Side-chain replacements in an antibody against the acyl carrier protein AcpXL

The target is AcpXL, an acyl carrier protein from Alphaproteobacteria.

Target sequence: MENIEEKVLELVRKQTGIDPKQITPNRKFEDLNLDSVAIVELVFSLEETFDISIPFEGLDESEIKKHFYNVSSLADHIKDLLQKNA

Starting antibody Fv, numbered sequentially along each chain: VH: QVQLVESGGGLVKPGGSLRLSCAASGFTIKGFMASWVRQAPGKGLEWVGRIFSKSYNYTTDYAAPVKGRFTFSRDDSKNTLYLQMSSLKTEDTALYYCTTNDFSKKKGRGRLDYWGQGTLVTVSS VL: DIQMTQSPSSLSASVGDRVTITCRASQSIDDKLNWYQQKPGKAPKFLIYAADNLAGGVPSRFRGSGSGTDFTLTISSLQPEDFATYYCQQFDGSPWTFGQGTKVEIK

Predicted starting complex, target first:
Amino acid sequence: MENIEEKVLELVRKQTGIDPKQITPNRKFEDLNLDSVAIVELVFSLEETFDISIPFEGLDESEIKKHFYNVSSLADHIKDLLQKNA
Amino acid sequence: QVQLVESGGGLVKPGGSLRLSCAASGFTIKGFMASWVRQAPGKGLEWVGRIFSKSYNYTTDYAAPVKGRFTFSRDDSKNTLYLQMSSLKTEDTALYYCTTNDFSKKKGRGRLDYWGQGTLVTVSS
Amino acid sequence: DIQMTQSPSSLSASVGDRVTITCRASQSIDDKLNWYQQKPGKAPKFLIYAADNLAGGVPSRFRGSGSGTDFTLTISSLQPEDFATYYCQQFDGSPWTFGQGTKVEIK
Repeated sequence: MENIEEKVLELVRKQTGIDPKQITPNRKFEDLNLDSVAIVELVFSLEETFDISIPFEGLDESEIKKHFYNVSSLADHIKDLLQKNA
Repeated sequence: QVQLVESGGGLVKPGGSLRLSCAASGFTIKGFMASWVRQAPGKGLEWVGRIFSKSYNYTTDYAAPVKGRFTFSRDDSKNTLYLQMSSLKTEDTALYYCTTNDFSKKKGRGRLDYWGQGTLVTVSS
Repeated sequence: DIQMTQSPSSLSASVGDRVTITCRASQSIDDKLNWYQQKPGKAPKFLIYAADNLAGGVPSRFRGSGSGTDFTLTISSLQPEDFATYYCQQFDGSPWTFGQGTKVEIK
């Protein structure tokens, strides 16, 4: 549980084509123009880092945008997934 | 036995089109990411792109030389991958391999586990 | 794009020799590097994943090592069936890229 948001922030800042200084916990991902490949690569990094599964299957577009809104919302989603994995 | 079999290669003139197929057997491709890799005669391996599984909305990713000209698709119910090529150029001449990897293996997710034997595409005037 | 540079481009060695092939990435890729073996007229065969993990069925004389930018494939005692071209491949970022290959010739 500790440092989940910090790790997520670090992984988002590594994404190609994004100035790391523009990425803060509350900055909206849609304002960063992340394309679908960047999102999937981020998901892979998160799954590897936290040893979890983050599939899009079964989620509608609004649910996906809710979880991938900013670093904070994504960290909350990962916290929830870690609890379900237990 | 796990097997991938590519087909649809052949001789085509510059500007032409071809559709390659990759039929899988011995496993179900539904949960696998797939890549296309090409090898020009006597040359090294070049990654062409990939298509993710349904769990990732079938997202596609293309190498720059083929972007806008190649389109990947898949039909999981037929256990088959497709590569639609258009506006072909002589530099697209190569043996085209399809490859897959199992996303359930966290470490090594970028590895290309299963390979077909390839199908030859020759683009020549 | 992440460039992968293999060295040497080719080598000749005798059966029983220790062979070392290197691969350098243009930026750090952590351990996100795979090795493949390709024999003439055949599809590539997956050899090592994530720098140092031997694929199933691959002889123990093959070893991978390295992290960051510098990676090594070692064959501890070269056998006649190891005549092949070896490729490294990074999977840290799109596009995925291969090294140019190293051709290993026996004798």

All structures and changes in binding described here come from computation, not measurement.

Heavy-chain Ser55Leu, in CDR-H2, has no clear predicted effect relative to the reference, meaning the best design so far, here the starting antibody. Serine forms a backbone-to-backbone hydrogen bond with the target's Phe56, whereas leucine rests against the neighboring Pro55 and Glu57. The exchange of a polar contact for nonpolar ones appears to be even, and serine stays.

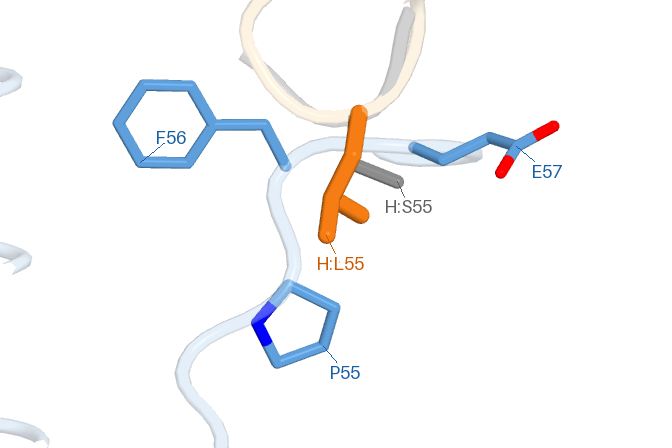
Heavy-chain Ser55Leu, with the old side chain in gray, the new one in orange, and target residues Pro55, Phe56 and Glu57 in blue. The close-ups each come from a single predicted structure, whose polar contacts are dashed; the text follows the consensus of the predictions, so the two can differ.

Light-chain Lys32His, in CDR-L1, is computed to be neutral. A salt bridge to the target's Glu48 becomes a hydrogen bond. Meanwhile, heavy-chain Arg109 trades its salt bridge with the target's Glu47 for bridges to Glu41 and Glu48, which may compensate. The reference keeps its lysine.

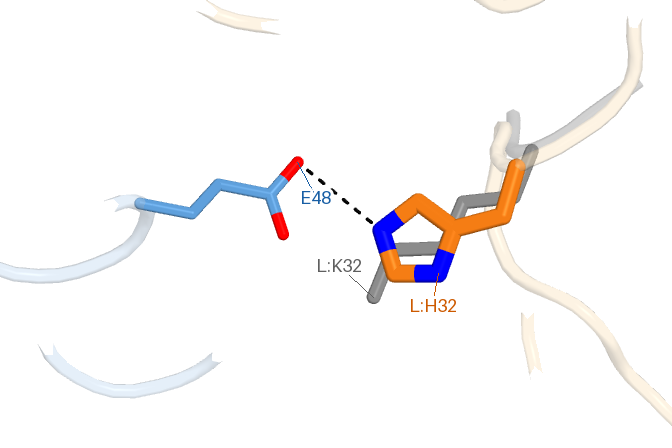
Light-chain Lys32His with the target's Glu48.

Heavy-chain Gly108Ser, in CDR-H3, leaves predicted binding about the same. Glycine has no consistent contact with the target, while the serine backbone hydrogen-bonds to the target's Glu48. The extra bond brings no evident benefit, and the replacement is set aside.

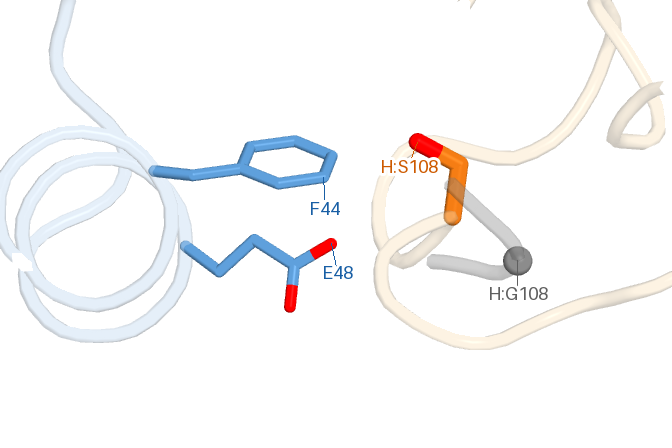
Heavy-chain Gly108Ser beside the target's Phe44 and Glu48.

For heavy-chain Tyr56Met, in CDR-H2, the predicted effect is negligible. Tyrosine lies against Val40, Val43 and Phe44 on a target helix and hydrogen-bonds to Glu47. Methionine gives up that bond but keeps the three nonpolar contacts and also reaches the target's Phe56. This suggests that covering the hydrophobic patch does not require a ring here. Tyrosine remains.

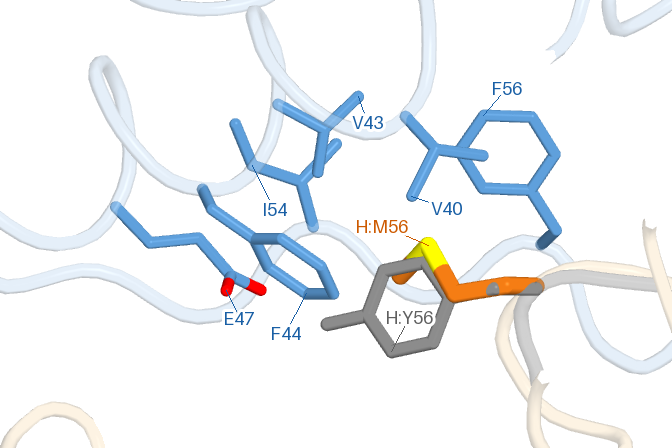
Heavy-chain Tyr56Met among the target's Val40, Val43, Phe44, Glu47 and Phe56.

The light-chain Asp92Val variant, altered in CDR-L3, is expected to bind about as well as the reference. Both side chains only graze the target's Glu41, so in this pose the charge probably has little bearing on the interface. Aspartate is retained.

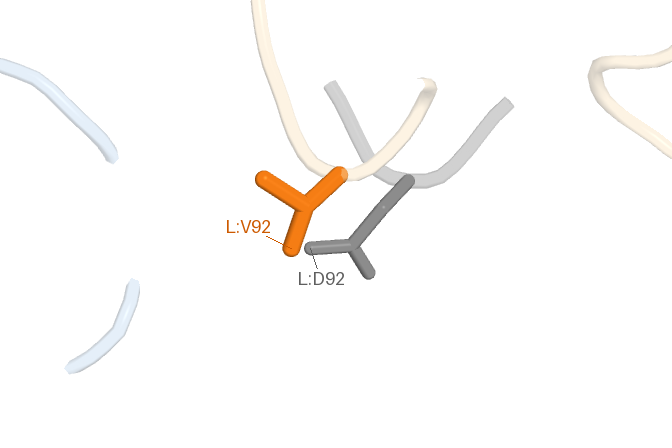
Light-chain Asp92Val, with no target residue near enough to be drawn.

Heavy-chain Arg50Ser/Ser55Gly/Arg109His is expected to be a weaker binder. In the reference, Arg50 of CDR-H2 and Arg109 of CDR-H3 form salt bridges with the target's Glu41 and Glu47, respectively, and Ser55 bonds to the backbone of its Phe56. The variant cannot be placed reliably on the target, so its contacts are unknown. Removing two positive charges opposite an acidic surface is a plausible cause, but no single replacement can be blamed, and none is kept.

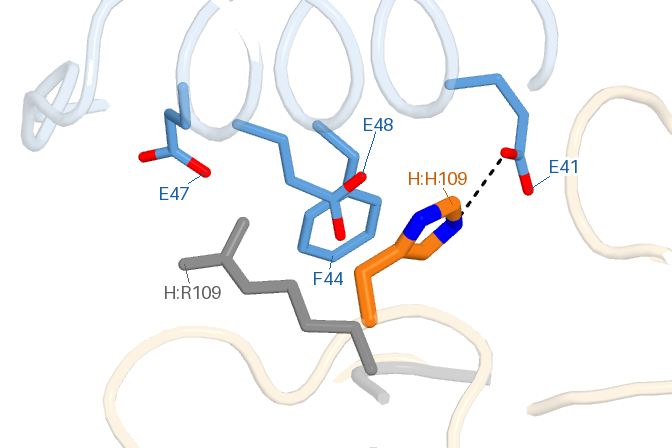
Heavy-chain Arg109His, one of the three replacements, with the target's Glu41, Phe44, Glu47 and Glu48.

Heavy-chain Arg50Lys is computed to be favorable. Lysine preserves the salt bridge to the target's Glu41, and three other heavy-chain residues gain contacts: Met33 with the target's Phe44, Phe52 with Glu41, and Tyr56 with Glu47. The slimmer cation may let its neighbors settle closer to the helix. This variant becomes the reference.

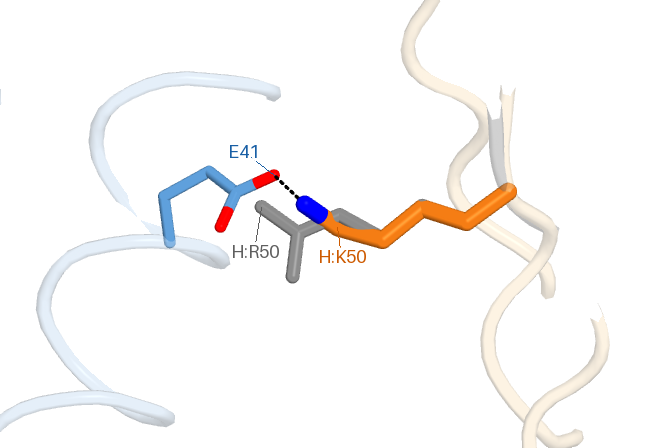
Heavy-chain Arg50Lys with the target's Glu41, the old binder superimposed on the new pose.

With heavy-chain Ser55Lys, the predicted effect is positive. Serine in the current reference only brushes the target's Phe56 and Glu57. Lysine forms a salt bridge with the target's Glu47 and hydrogen-bonds to Ser53 and the backbone of Ile54 in the adjoining loop. Elsewhere, heavy-chain Arg109 gains a bridge to the target's Glu48, while heavy-chain Asn57 and Lys106 lose packing contacts. Since leucine made no difference in the starting antibody, the benefit probably comes from an amine that can reach this cluster of oxygens, more than from bulk. Lys55 joins Lys50 in the reference.

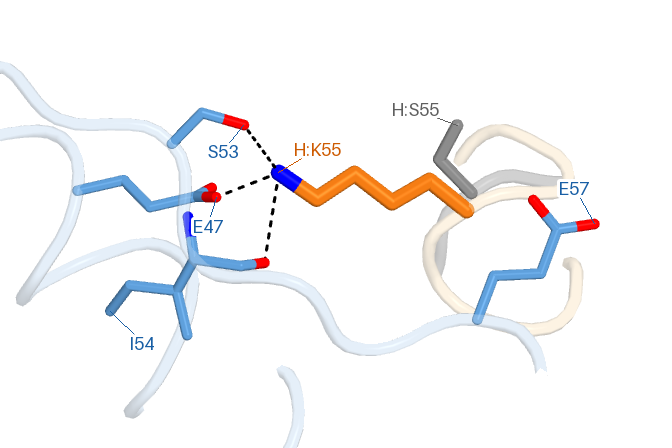
Heavy-chain Ser55Lys with the target's Glu47, Ser53, Ile54 and Glu57.

Heavy-chain Lys107Tyr, in CDR-H3, is computed to be unfavorable. Either residue makes only marginal contact with the target's Glu48, so direct contacts do not explain the result. Nearby, heavy-chain Arg109 loses its hold on the target's Glu47 and Lys55 its bond to Ile54, although CDR-H2 gains other contacts. Lysine may help through longer-range attraction to the acidic surface, and it stays.

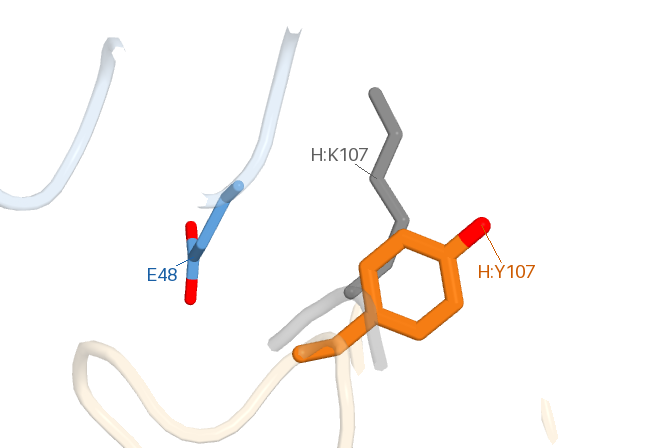
Heavy-chain Lys107Tyr with the target's Glu48, the old binder superimposed on the new pose.

The predicted effect of heavy-chain Arg109Ala is negative. Arginine lies along the target's Phe44, Glu47 and Glu48, bonds to the backbone of Glu47, and forms salt bridges with Glu48 and Asp51. Alanine keeps only the Phe44 contact and a hydrogen bond from its own backbone to Glu48. A methyl group offers neither the reach nor the charge to engage these carboxylates, which likely accounts for the loss. The reference is unchanged.

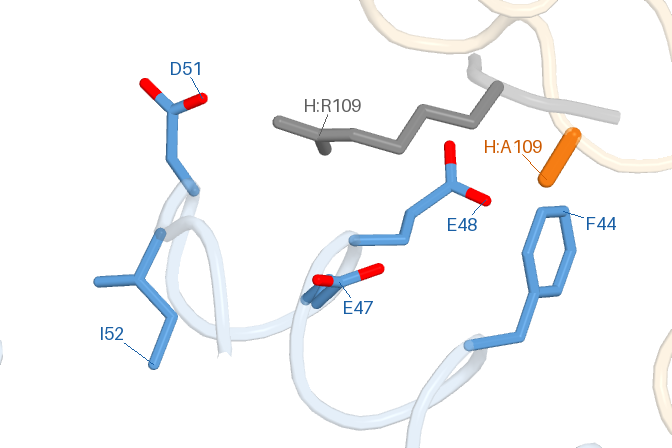
Heavy-chain Arg109Ala with the target's Phe44, Glu47, Glu48 and Asp51.

Heavy-chain Asn57Tyr, in CDR-H2, produces no clear change in predicted binding. Asparagine scarcely meets the target's Phe56, whereas tyrosine packs against Phe56 and Glu57 and hydrogen-bonds to the backbone of Phe56 and Gly58. The cost of burying polar groups may offset these additions, and the variant is not adopted.

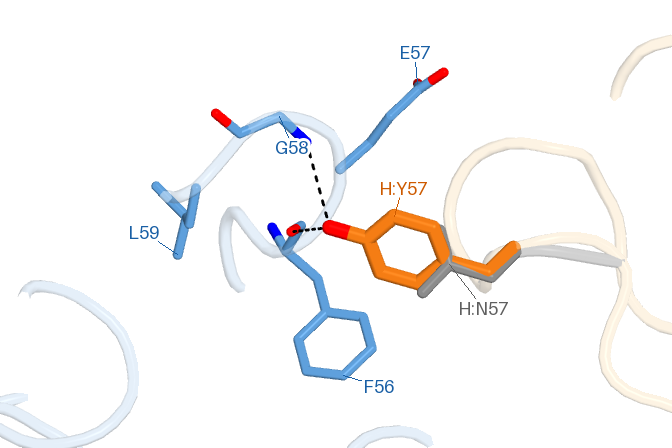
Heavy-chain Asn57Tyr beside the target's Phe56, Glu57, Gly58 and Leu59.

Light-chain Phe91Tyr, in CDR-L3, is computed to be neither favorable nor unfavorable. Both rings rest on the target's Glu48, and tyrosine adds a hydrogen bond to it. Heavy-chain Lys55 and Arg109 lose the same contacts as in the Lys107Tyr variant, this time without a net penalty, so those shifts alone are a poor guide to the outcome. Phenylalanine stays.

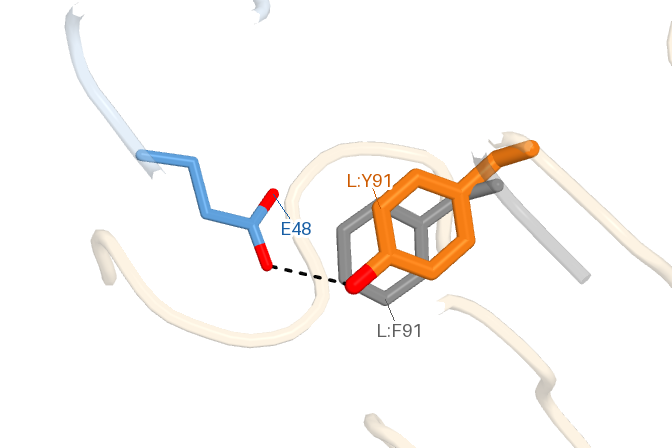
Light-chain Phe91Tyr with the target's Glu48.

Heavy-chain Asn57Gln is expected to match the reference. The additional methylene turns a glancing contact with the target's Phe56 into steady packing. As with tyrosine, closer contact with this loop seems insufficient by itself, and the reference is unaltered.

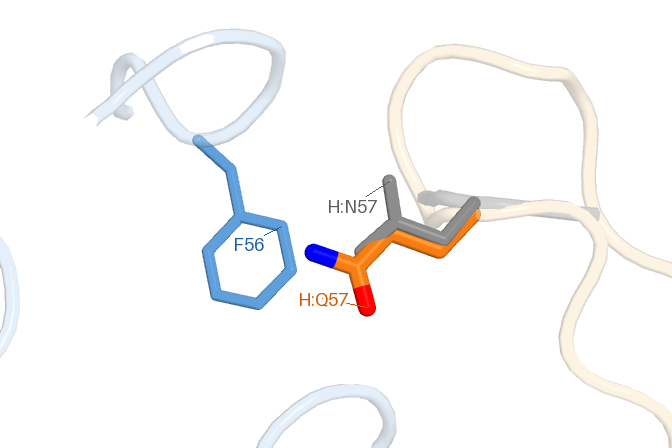
Heavy-chain Asn57Gln with the target's Phe56.

Heavy-chain Phe52Leu, in CDR-H2, is expected to be a much weaker binder. Phenylalanine spans the target's Val40, Glu41 and Phe44, while leucine reaches only Phe44. Heavy-chain Arg109 also exchanges its salt bridge to the target's Asp51 for one to Glu47. Leucine is hydrophobic too, so the large penalty points to shape: a broad, flat ring probably covers this face of the helix as a smaller, branched side chain cannot. Phe52 is kept.

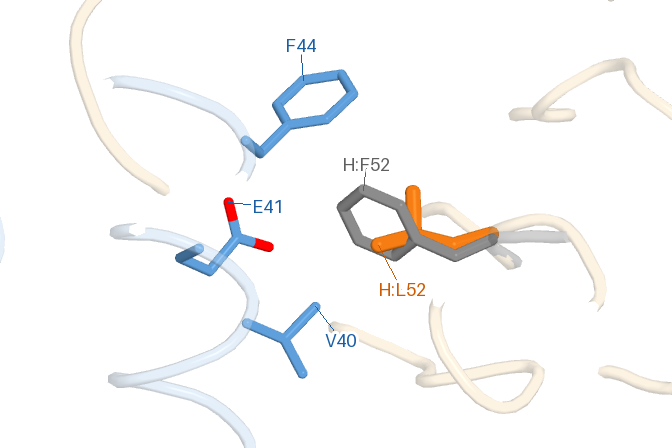
Heavy-chain Phe52Leu against the target's Val40, Glu41 and Phe44.

For light-chain Asp92Trp, the predicted effect is negative. In the current reference, aspartate forms a salt bridge with the target's Lys14. Tryptophan keeps the packing against Lys14 and a backbone hydrogen bond to Gln15, and adds contact with Leu11, but cannot pair with the charge. Valine was tolerated when this position had no such partner, so the penalty may reflect the lost bridge, the bulk of the indole, or both. Aspartate again remains.

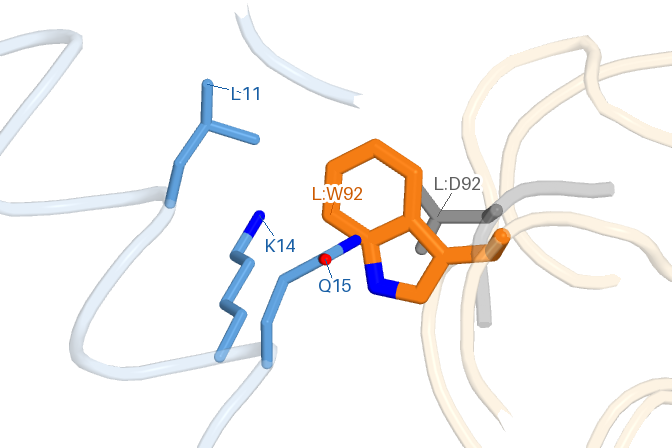
Light-chain Asp92Trp with the target's Leu11, Lys14 and Gln15.

Heavy-chain Asn57Tyr/Gly108Ser/Leu112Lys is computed to be favorable. Tyr57 again packs against the target's Phe56 and bonds to the backbone of Phe56 and Gly58. Ser108 lacks the backbone bond to the target's Glu48 that glycine now makes, and position 112 has no lasting target contact as leucine or lysine. The surrounding CDR-H3 contacts shift: Phe103 and Lys107 engage the target's Glu48 and Lys106 its Asp51, while Arg109 releases Phe44 and Glu47. Added positive charge or a reshaped loop could be responsible. However, the first two replacements were neutral singly and the third was never tried alone, so the gain belongs to the set, which is carried forward.

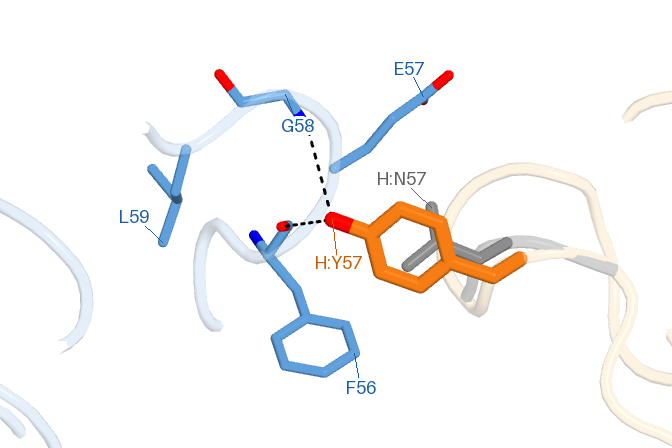
Heavy-chain Asn57Tyr, one of the three replacements, with the target's Phe56, Glu57, Gly58 and Leu59.

This last variant is the best overall. It carries heavy-chain Arg50Lys/Ser55Lys/Asn57Tyr/Gly108Ser/Leu112Lys, has a confidently modelled interface, and is expected to be a much stronger binder than the starting antibody.

Final sequences: VH: QVQLVESGGGLVKPGGSLRLSCAASGFTIKGFMASWVRQAPGKGLEWVGKIFSKKYYYTTDYAAPVKGRFTFSRDDSKNTLYLQMSSLKTEDTALYYCTTNDFSKKKSRGRKDYWGQGTLVTVSS VL: DIQMTQSPSSLSASVGDRVTITCRASQSIDDKLNWYQQKPGKAPKFLIYAADNLAGGVPSRFRGSGSGTDFTLTISSLQPEDFATYYCQQFDGSPWTFGQGTKVEIK

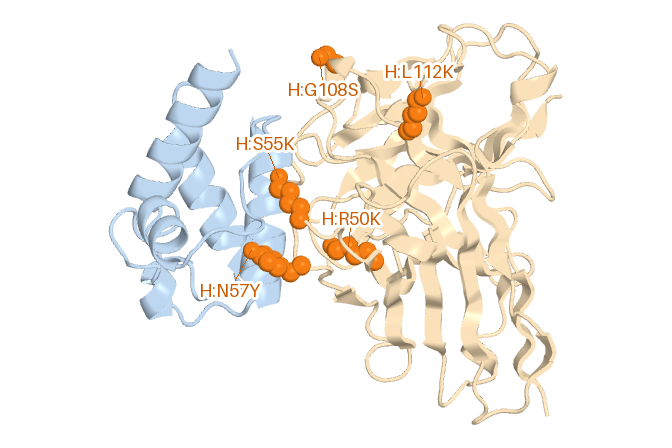
The final complex, with the target in pale blue, the antibody in pale orange, and side chains that differ from the start as orange spheres.

The predictions favor a binder that covers the target's hydrophobic patch at Val40 and Phe44 and surrounds it with positive charge. Heavy-chain position 52 is best served by the aromatic ring of phenylalanine, while position 56 accepts tyrosine or methionine. Lysine is preferred at heavy-chain position 50, opposite the target's Glu41, and at 55, where it reaches Glu47 and the adjoining loop. CDR-H3, facing the target's Glu48 and Asp51, does better with Lys107 and Arg109 than with the uncharged residues tried, although its pairings vary; in the final model heavy-chain Arg111 supplies the bridge to Glu48. The target's Lys7 and Lys14 call for the opposite charge, provided by light-chain Asp30 and Asp92.

The changes to avoid, on these predictions, are trading the ring at heavy-chain position 52 for a smaller aliphatic group, stripping those cations from the heavy chain, and placing a bulky uncharged residue opposite the target's Lys14. An extra hydrogen bond or packing contact at the margins is seldom computed to help on its own.